# Fitting a minibinder to the helices and loop of holo-[acyl-carrier-protein] synthase

On the surface of holo-[acyl-carrier-protein] synthase from Photobacterium profundum, several helices run alongside a glycine-rich loop, presenting a mix of hydrophobic and charged side chains. An 89-residue minibinder covered this surface, mainly with its first two helices. All structures and binding outcomes described here came from computation, and none was measured.

The target sequence: MAIIGLGTDIADIERVDKVFARSGDAFAERILAPSELVIYHSLKLKARYLAKRFAVKEAASKALGTGIACGVSFQDFIVSNDERGKPLLSLSGKAAELAESMGVKHVHLTLADEKRYAVATVILES

The starting binder: SFEKTAANARDFFGLVLDHSPNAGKKQLYDAMFTVIAMFFEDEMTPEARAELRRLVDEQRAKSGPSKKELLASFDIVAPEFIKTLRRLQ

Folding the sequences together gives this model.
Amino acid sequence: MAIIGLGTDIADIERVDKVFARSGDAFAERILAPSELVIYHSLKLKARYLAKRFAVKEAASKALGTGIACGVSFQDFIVSNDERGKPLLSLSGKAAELAESMGVKHVHLTLADEKRYAVATVILES
Amino acid sequence: SFEKTAANARDFFGLVLDHSPNAGKKQLYDAMFTVIAMFFEDEMTPEARAELRRLVDEQRAKSGPSKKELLASFDIVAPEFIKTLRRLQ
């Protein structure tokens, strides 16, 4: 078993909030998978949620080596939580195709945030 | 409207660029393609996709990797792509 990819990203929640203030739900709809969008609509602190998801999905795309390019989009990455609240990351679409071609068997995610920043790290493992 | 969709895509692309400080030029122009394709998902026929690829590649060939250059290239590509979408209707 080997580490195939590693990515990290730091999102400035204030920067994400500015884009959200201009674009509203259109911004969320391009970042969030359908299951995440359901949760998004129930939240009061929408910008913070979006910043966390943006950081995760940027980190994941960096771990793939593509960034958000080559057909890899934010909606290819789906964040959920286990029963203890631990964030889990699954891949779909083009991102899943690339991960499979690279031999990825396991996806690891950790996420941290403070008042101003969200930080995410993703490891792709064989 | 296509114009509002492009304005939203532009804001999103700016954010993506800010999170790609070490990306190479090819990756940055591929990100432009990807962001526009995301926002115009409902319009992405094979013909539209081919034209968007051509427009982005054309800008990559004659423009550089800075955020200013990438946003300027976006402002050329998006209106031309919208013209293509209207012709394909």
């Amino acid at each position: 078993m080997a580490i195939i990819g590693l990515g990290t990203d730091i999102a400035d929640i204030e920067r994400v909030d500015k884009v959200f203030a201009r674009s509203g739900d259109a911004f969320a709809e391009r970042i969030l998978a359908p299951s995440e969008l359901v949760i998004y609509h129930s939240l009061k602190l929408k910008a913070r949620y979006l910043a966390k998801r943006f950081a995760v999905k940027e980190a994941a795309s960096k771990a793939l080596g593509t960034g958000i390019a080559c057909g890899v989009s934010f909606q290819d990455f789906i964040v959920s939580n286990d029963e203890r609240g631990k964030p889990l990351l699954s891949l779909s679409g083009k991102a899943a195709e690339l991960a499979e071609s690279m031999g990825v068997k396991h996806v690891h995610l950790t996420l941290a945030d403070e008042k101003r920043y969200a930080v995410a790290t993703v490891i792709l493992e064989s | 409207s296509f114009e509002k969709t492009a304005a939203n895509a532009r804001d999103f692309f700016g954010l993506v660029l800010d999170h790609s400080p070490n990306a190479g030029k090819k990756q940055l122009y591929d990100a432009m393609f990807t962001v526009i394709a995301m926002f115009f998902e409902d319009e992405m026929t094979p013909e539209a996709r081919a034209e968007l690829r051509r427009l982005v590649d054309e800008q990559r060939a004659k423009s550089g990797p800075s955020k200013k250059e990438l946003l300027a290239s976006f402002d050329i590509v998006a209106p031309e792509f919208i013209k293509t979408l209207r012709r394909l209707q």

Each mutant was made from the best design so far, called the baseline, and compared with it. Edits always refer to binder residues.

## Around the target's first helix and loop

Asp18Arg scored far below the baseline. On the binder's first helix, Asp18 had rested against the target's Arg15 and formed a salt bridge with it, whereas the mutant had no reliable bound position. Reversing the charge probably turned an attraction into a repulsion.

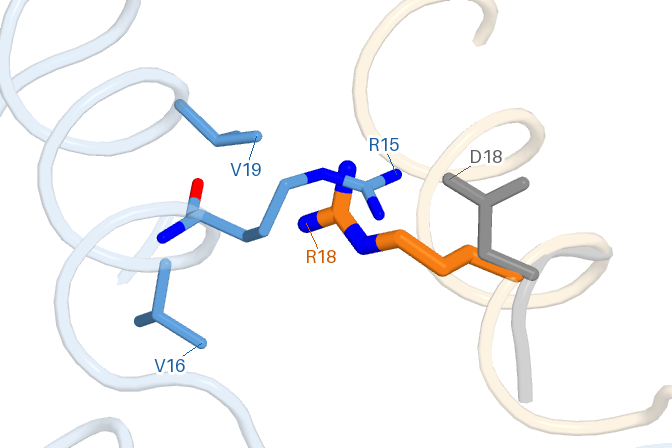
Asp18Arg is overlaid on the earlier pose near target Arg15, Val16 and Val19, with the old side chain gray, the new one orange and target residues blue. The close-ups each come from a single predicted structure, whose polar contacts are dashed; only those that persist from model to model count as bonds in the text.

Ala31Phe, on the second helix, also landed far below the baseline. The alanine had only grazed Ile68 and Ala69 in the target's loop, and with phenylalanine the binder could not be placed with confidence. A rigid aromatic ring may be hard to accommodate so close to the loop.

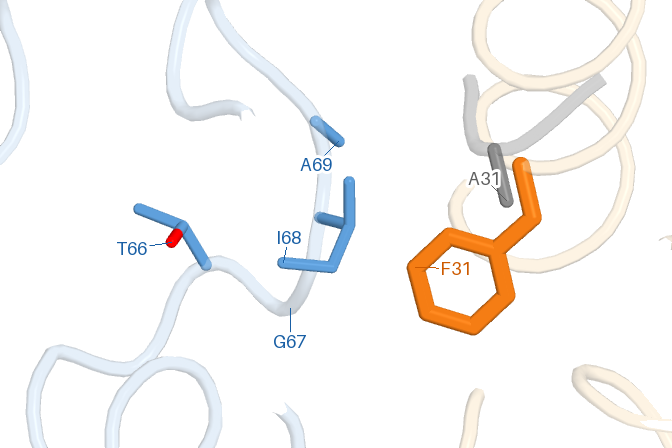
Ala31Phe is shown beside target Thr66, Gly67, Ile68 and Ala69.

## The first helix across the central surface

The Val16Lys mutant scored below the baseline. The binder's valine had leaned on target Phe74, and no dependable complex emerged with lysine. A charged group is costly to remove from water, which likely made it a poor partner for this hydrophobic spot.

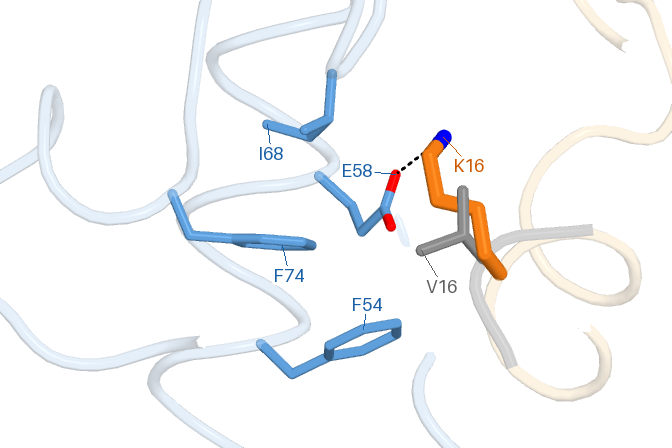
Val16Lys appears with target Phe54, Glu58, Ile68 and Phe74.

His19Ser and Ser20Asn, made together, scored far above the baseline, and both were carried forward. At the end of the first helix, His19 had touched target Asp9, Ala11, Phe54 and Glu58. The smaller serine packed against just Glu58, but preserved the hydrogen bond to Asp9 and a backbone hydrogen bond to target Lys62. In the adjoining binder loop, Ser20 had lacked a steady partner, while Asn20 hydrogen-bonded to target Glu58.

Further along the helix, binder Asp11 picked up target Val19, and binder Leu15 reached target Arg15 and Val16. Removing the histidine ring may have let the helix settle closer, and the longer asparagine may have added an anchor, but the pair's effects could not be separated.

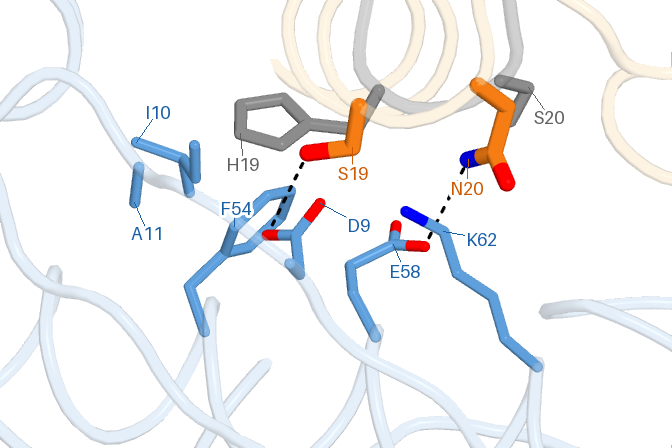
His19Ser and Ser20Asn are shown among target Asp9, Ala11, Phe54, Glu58 and Lys62.

With Phe12Leu, the design scored above the baseline and took its place. The phenylalanine had sat against target Phe27, Ile31 and Phe74, and leucine kept all three while adding Phe54. Its branched, more flexible side chain may nest better among these rings. Elsewhere, binder Glu41 gained a salt bridge to target Arg30, while binder Phe39 lost its backbone hydrogen bond to that arginine and binder Val16 lost touch with Phe54.

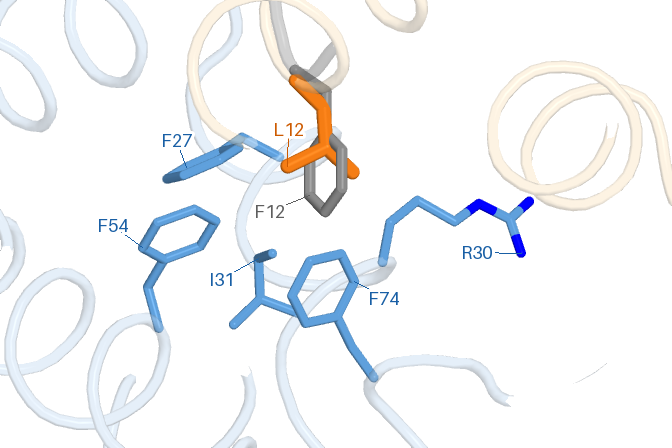
Phe12Leu is surrounded by target Phe27, Arg30, Ile31, Phe54 and Phe74.

## The target's loop and the interface rim

Thr34Phe came in below the baseline. From the second helix, threonine had contacted target Ile68 and Ala69. The ring kept Ile68 but traded Ala69 for Val72 and Ser73, and binder Met38 lost its own contact with Ser73. The bulky newcomer may have crowded this neighbor one helical turn away.

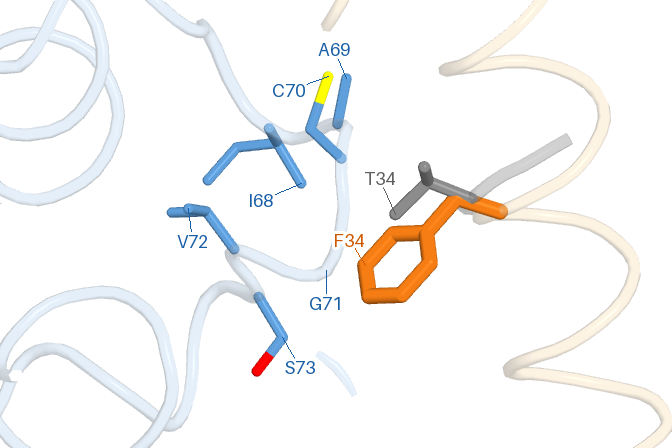
Thr34Phe is shown along the target loop from Ile68 to Ser73.

At the same position, Thr34Met scored about level with the baseline, so threonine stayed. Methionine gave up target Ile68 and lay against Ala69, Gly71 and Ser73. Binder Asp30 also reached Ala69, while binder Lys67 came near the like-charged target Arg15. The loop seemed to tolerate a flexible chain better than a ring, without rewarding its length.

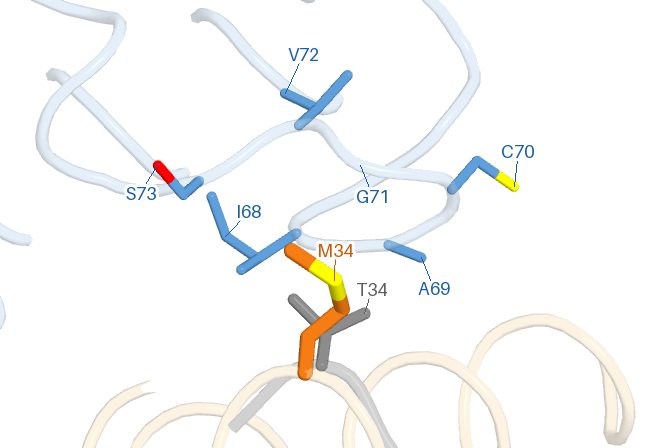
Thr34Met appears beside target Ile68, Ala69, Gly71 and Ser73.

Glu41Pro made little difference to the score and was not kept. Glutamate's salt bridge with target Arg30 gave way to a glancing contact from proline. That bridge was apparently dispensable, as ion pairs exposed to water often are.

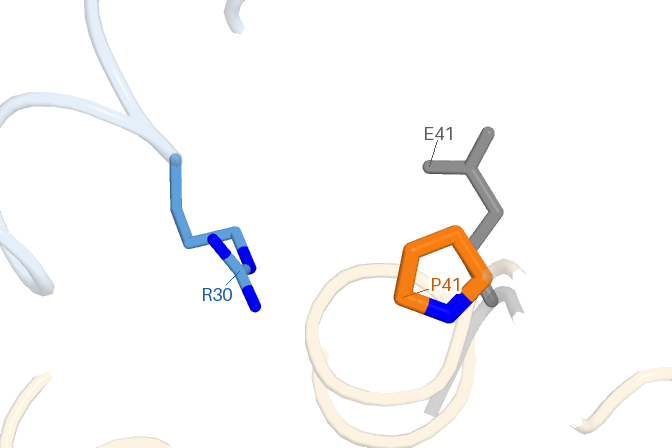
Glu41Pro is shown next to target Arg30.

The Asn8Glu mutant roughly tied with the baseline, which stayed in place. Asparagine had hydrogen-bonded to target Ser23, whereas glutamate only brushed Ser23 and Ala26. Binder Leu12 lost target Phe27, and target Arg30 exchanged its salt bridge with binder Glu41 for a backbone hydrogen bond with binder Phe39. These shifts may have been minor or may have offset one another.

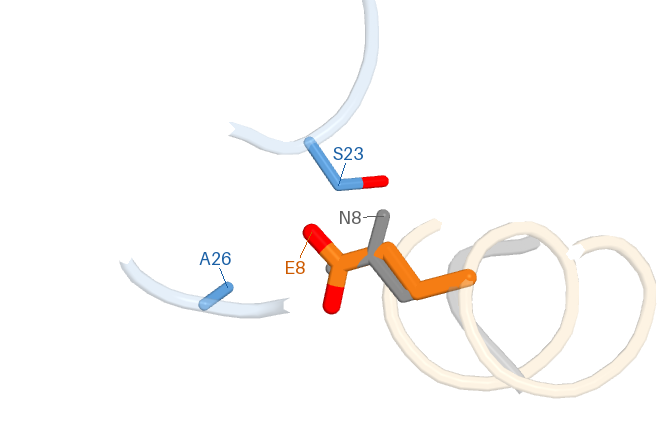
Asn8Glu appears with target Ser23 and Ala26.

## The ends of the two binding helices

Together, Asp18Trp and Ser19Val scored below the baseline. Tryptophan still lay against target Arg15 but could not form the salt bridge. Valine touched target Asp9, Phe54 and Glu58 and kept the backbone bond to Lys62, yet had no hydroxyl to hydrogen-bond with Asp9. Either lost polar interaction, or both, could account for the drop.

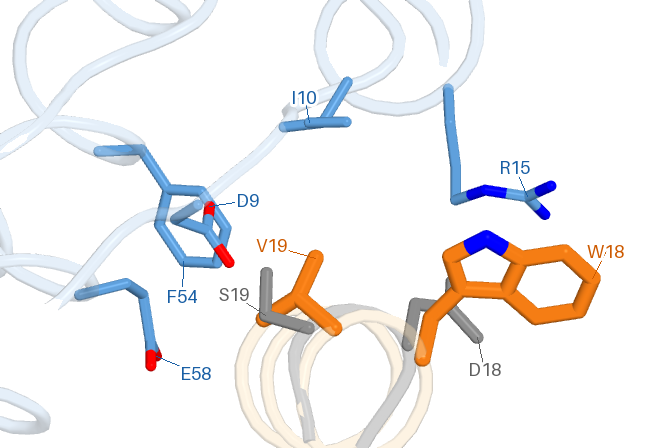
Asp18Trp and Ser19Val are shown with target Asp9, Arg15, Phe54 and Glu58.

Phe39Tyr scored on a par with the baseline and was left behind. Both rings rested on target Arg30, and the added hydroxyl found no new partner.

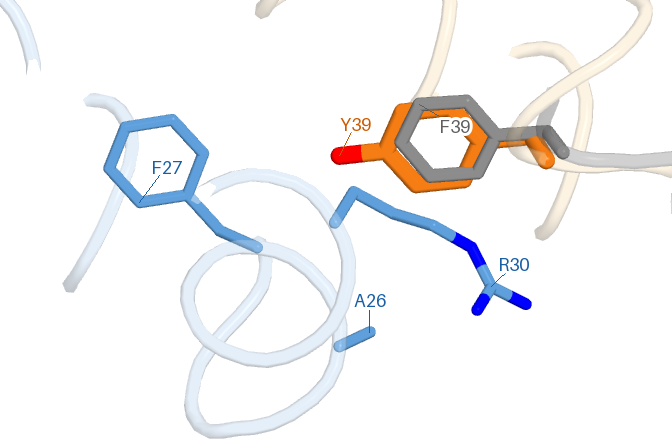
Phe39Tyr appears near target Ala26, Phe27 and Arg30.

Next door, Met38Tyr fell below the baseline. Methionine had packed against target Ser73 and Phe74. Tyrosine instead contacted target Arg30 and Gln75, adding hydrogen bonds to Gln75 and the Arg30 backbone, and binder Phe39 regained its backbone bond to Arg30. The extra bonds apparently did not repay the lost packing, perhaps because water can satisfy those polar groups equally well.

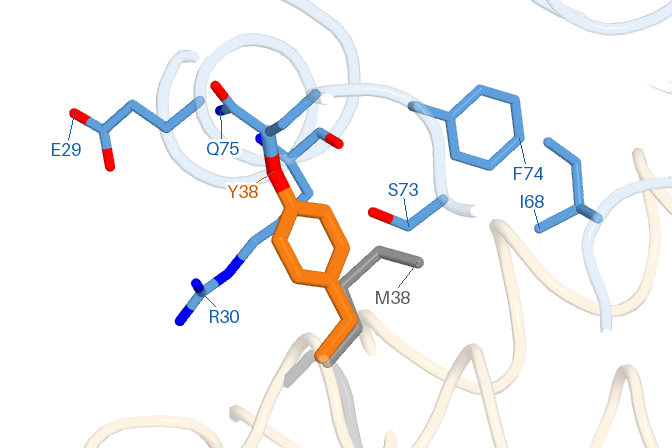
Met38Tyr is shown among target Arg30, Ser73, Phe74 and Gln75.

Combining Ser19Ile with Met38Tyr put the design far below the baseline. Serine's hydrogen bond to target Asp9 and methionine's packing against target Ser73 and Phe74 gave way to a complex too uncertain to interpret. Since Met38Tyr alone had cost less, isoleucine probably added to the damage by bringing hydrophobic bulk into a polar spot.

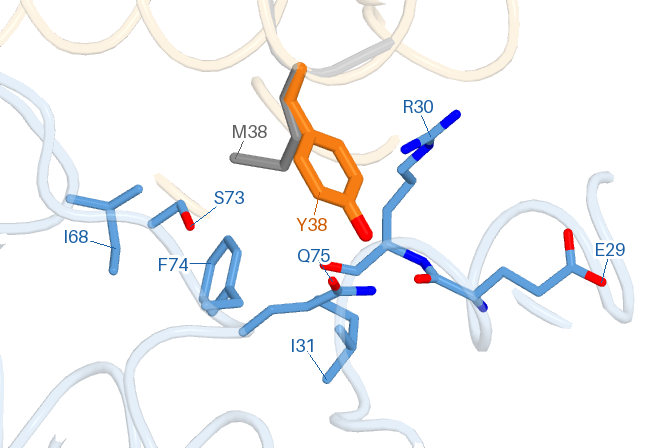
Met38Tyr is overlaid on the earlier pose near target Arg30, Ser73, Phe74 and Gln75.

## The second helix beside the target's loop

Asp30Leu scored far below the baseline. The binder's aspartate had made only slight contact with target Ala69 and Cys70, yet the leucine mutant had no convincing bound arrangement. Those faint contacts do not explain so large an effect.

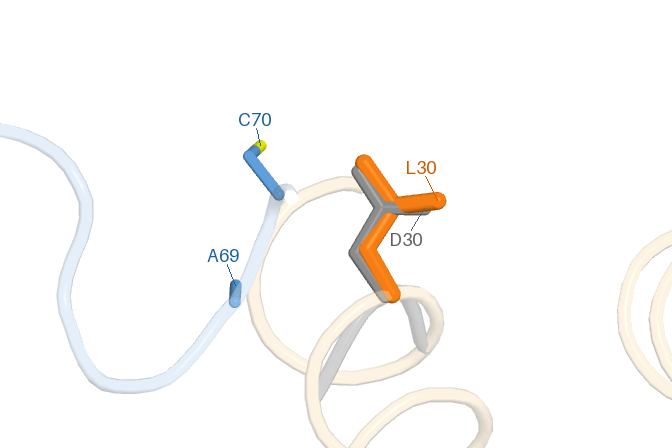
Asp30Leu is overlaid on the earlier pose beside target Ala69 and Cys70.

Ala31Gln scored above the baseline and was carried forward. Like alanine, glutamine only skimmed target Ile68 and Ala69, though it also reached Gly67. Elsewhere, binder Val16 recovered its contact with target Phe54, and binder Phe39 its backbone hydrogen bond to target Arg30. Unlike the phenylalanine tried earlier, a flexible polar chain may lie comfortably along the loop, and the benefit may have come indirectly from how the binder sat.

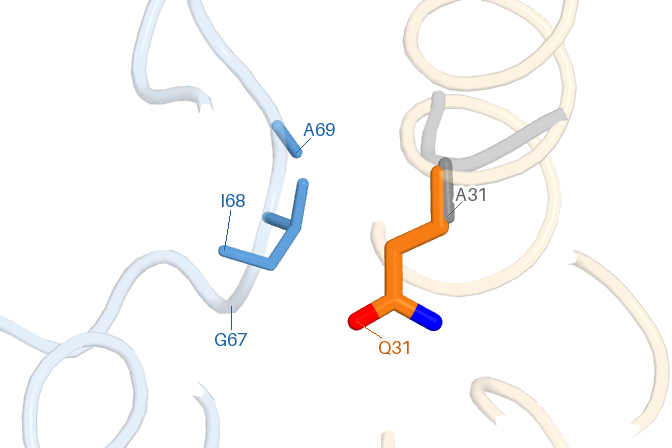
Ala31Gln appears beside target Gly67, Ile68 and Ala69.

## The first helix near the target's Phe54

The Leu15Glu mutant ended up far below the baseline. Leucine had nestled among target Arg15, Val16, Val19, Phe27 and Phe54, and glutamate left the binder without a trustworthy placement. Despite the nearby arginine, this pocket is mostly hydrophobic, and burying a carboxylate there was probably too costly.

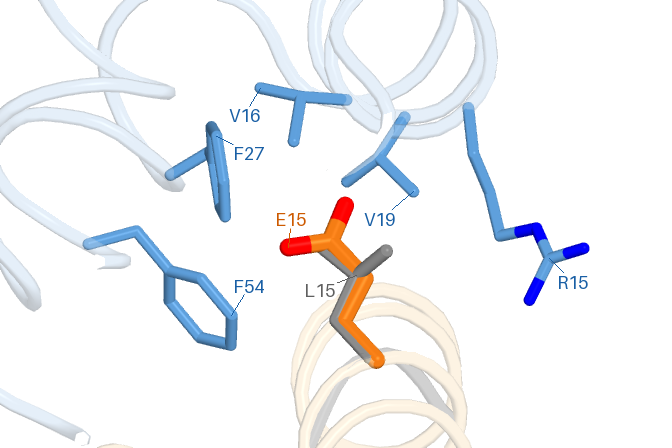
Leu15Glu is overlaid on the earlier pose among target Arg15, Val16, Val19, Phe27 and Phe54.

Ser19Leu scored far below the baseline as well. Leucine touched target Asp9, Phe54 and Glu58 and retained the backbone bond to Lys62, but serine's hydrogen bond to Asp9 was gone. Binder Leu12 also lost Phe54, and binder Met38 stopped packing against target Arg30. Along with the histidine, valine and isoleucine variants, this suggested that the position suits a residue that is both small and polar.

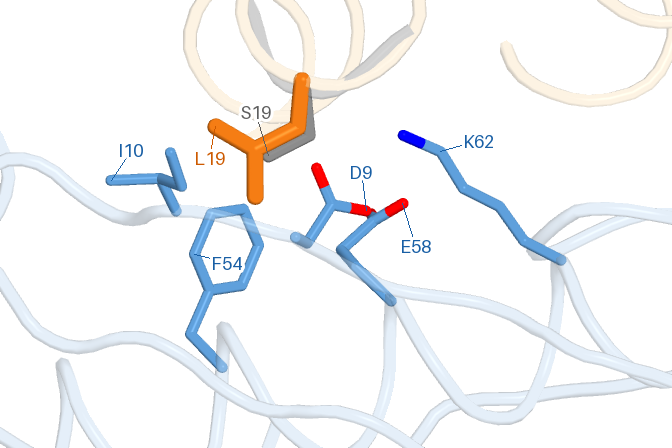
Ser19Leu is shown with target Asp9, Phe54, Glu58 and Lys62.

## The interface as a whole

The best design carried Phe12Leu, His19Ser, Ser20Asn and Ala31Gln. It scored far above the starting binder, and its interface was predicted with confidence.

The final sequence: SFEKTAANARDLFGLVLDSNPNAGKKQLYDQMFTVIAMFFEDEMTPEARAELRRLVDEQRAKSGPSKKELLASFDIVAPEFIKTLRRLQ

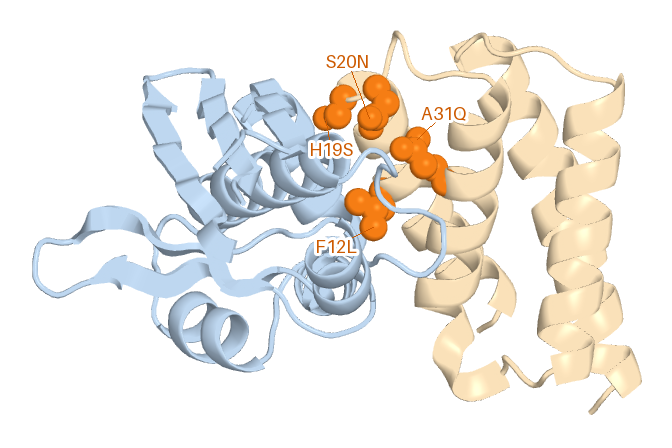
The final complex shows the target in pale blue and the binder in pale orange, with side chains that differ from the start as orange spheres.

For this target, the predictions favor an aliphatic stripe on the binder's first helix, with Leu12, Leu15 and Val16 covering target Phe27, Phe54 and Phe74. Beside it they favor precise polar contacts: an acidic residue at binder position 18 for target Arg15, and the pairing of a small Ser19 with Asn20 for target Asp9 and Glu58. On the second helix, they prefer a flexible polar glutamine at 31, threonine or methionine at 34, and a methionine at 38 that reaches target Phe74. Binder Asp30 is worth preserving despite its sparse contacts, while positions 8, 39 and 41 tolerated the substitutions tried.

The changes to avoid, by the same predictions, are charges in the hydrophobic stripe, a positive residue facing target Arg15, hydrophobic bulk at binder position 19, and aromatic rings at binder positions 31, 34 and 38.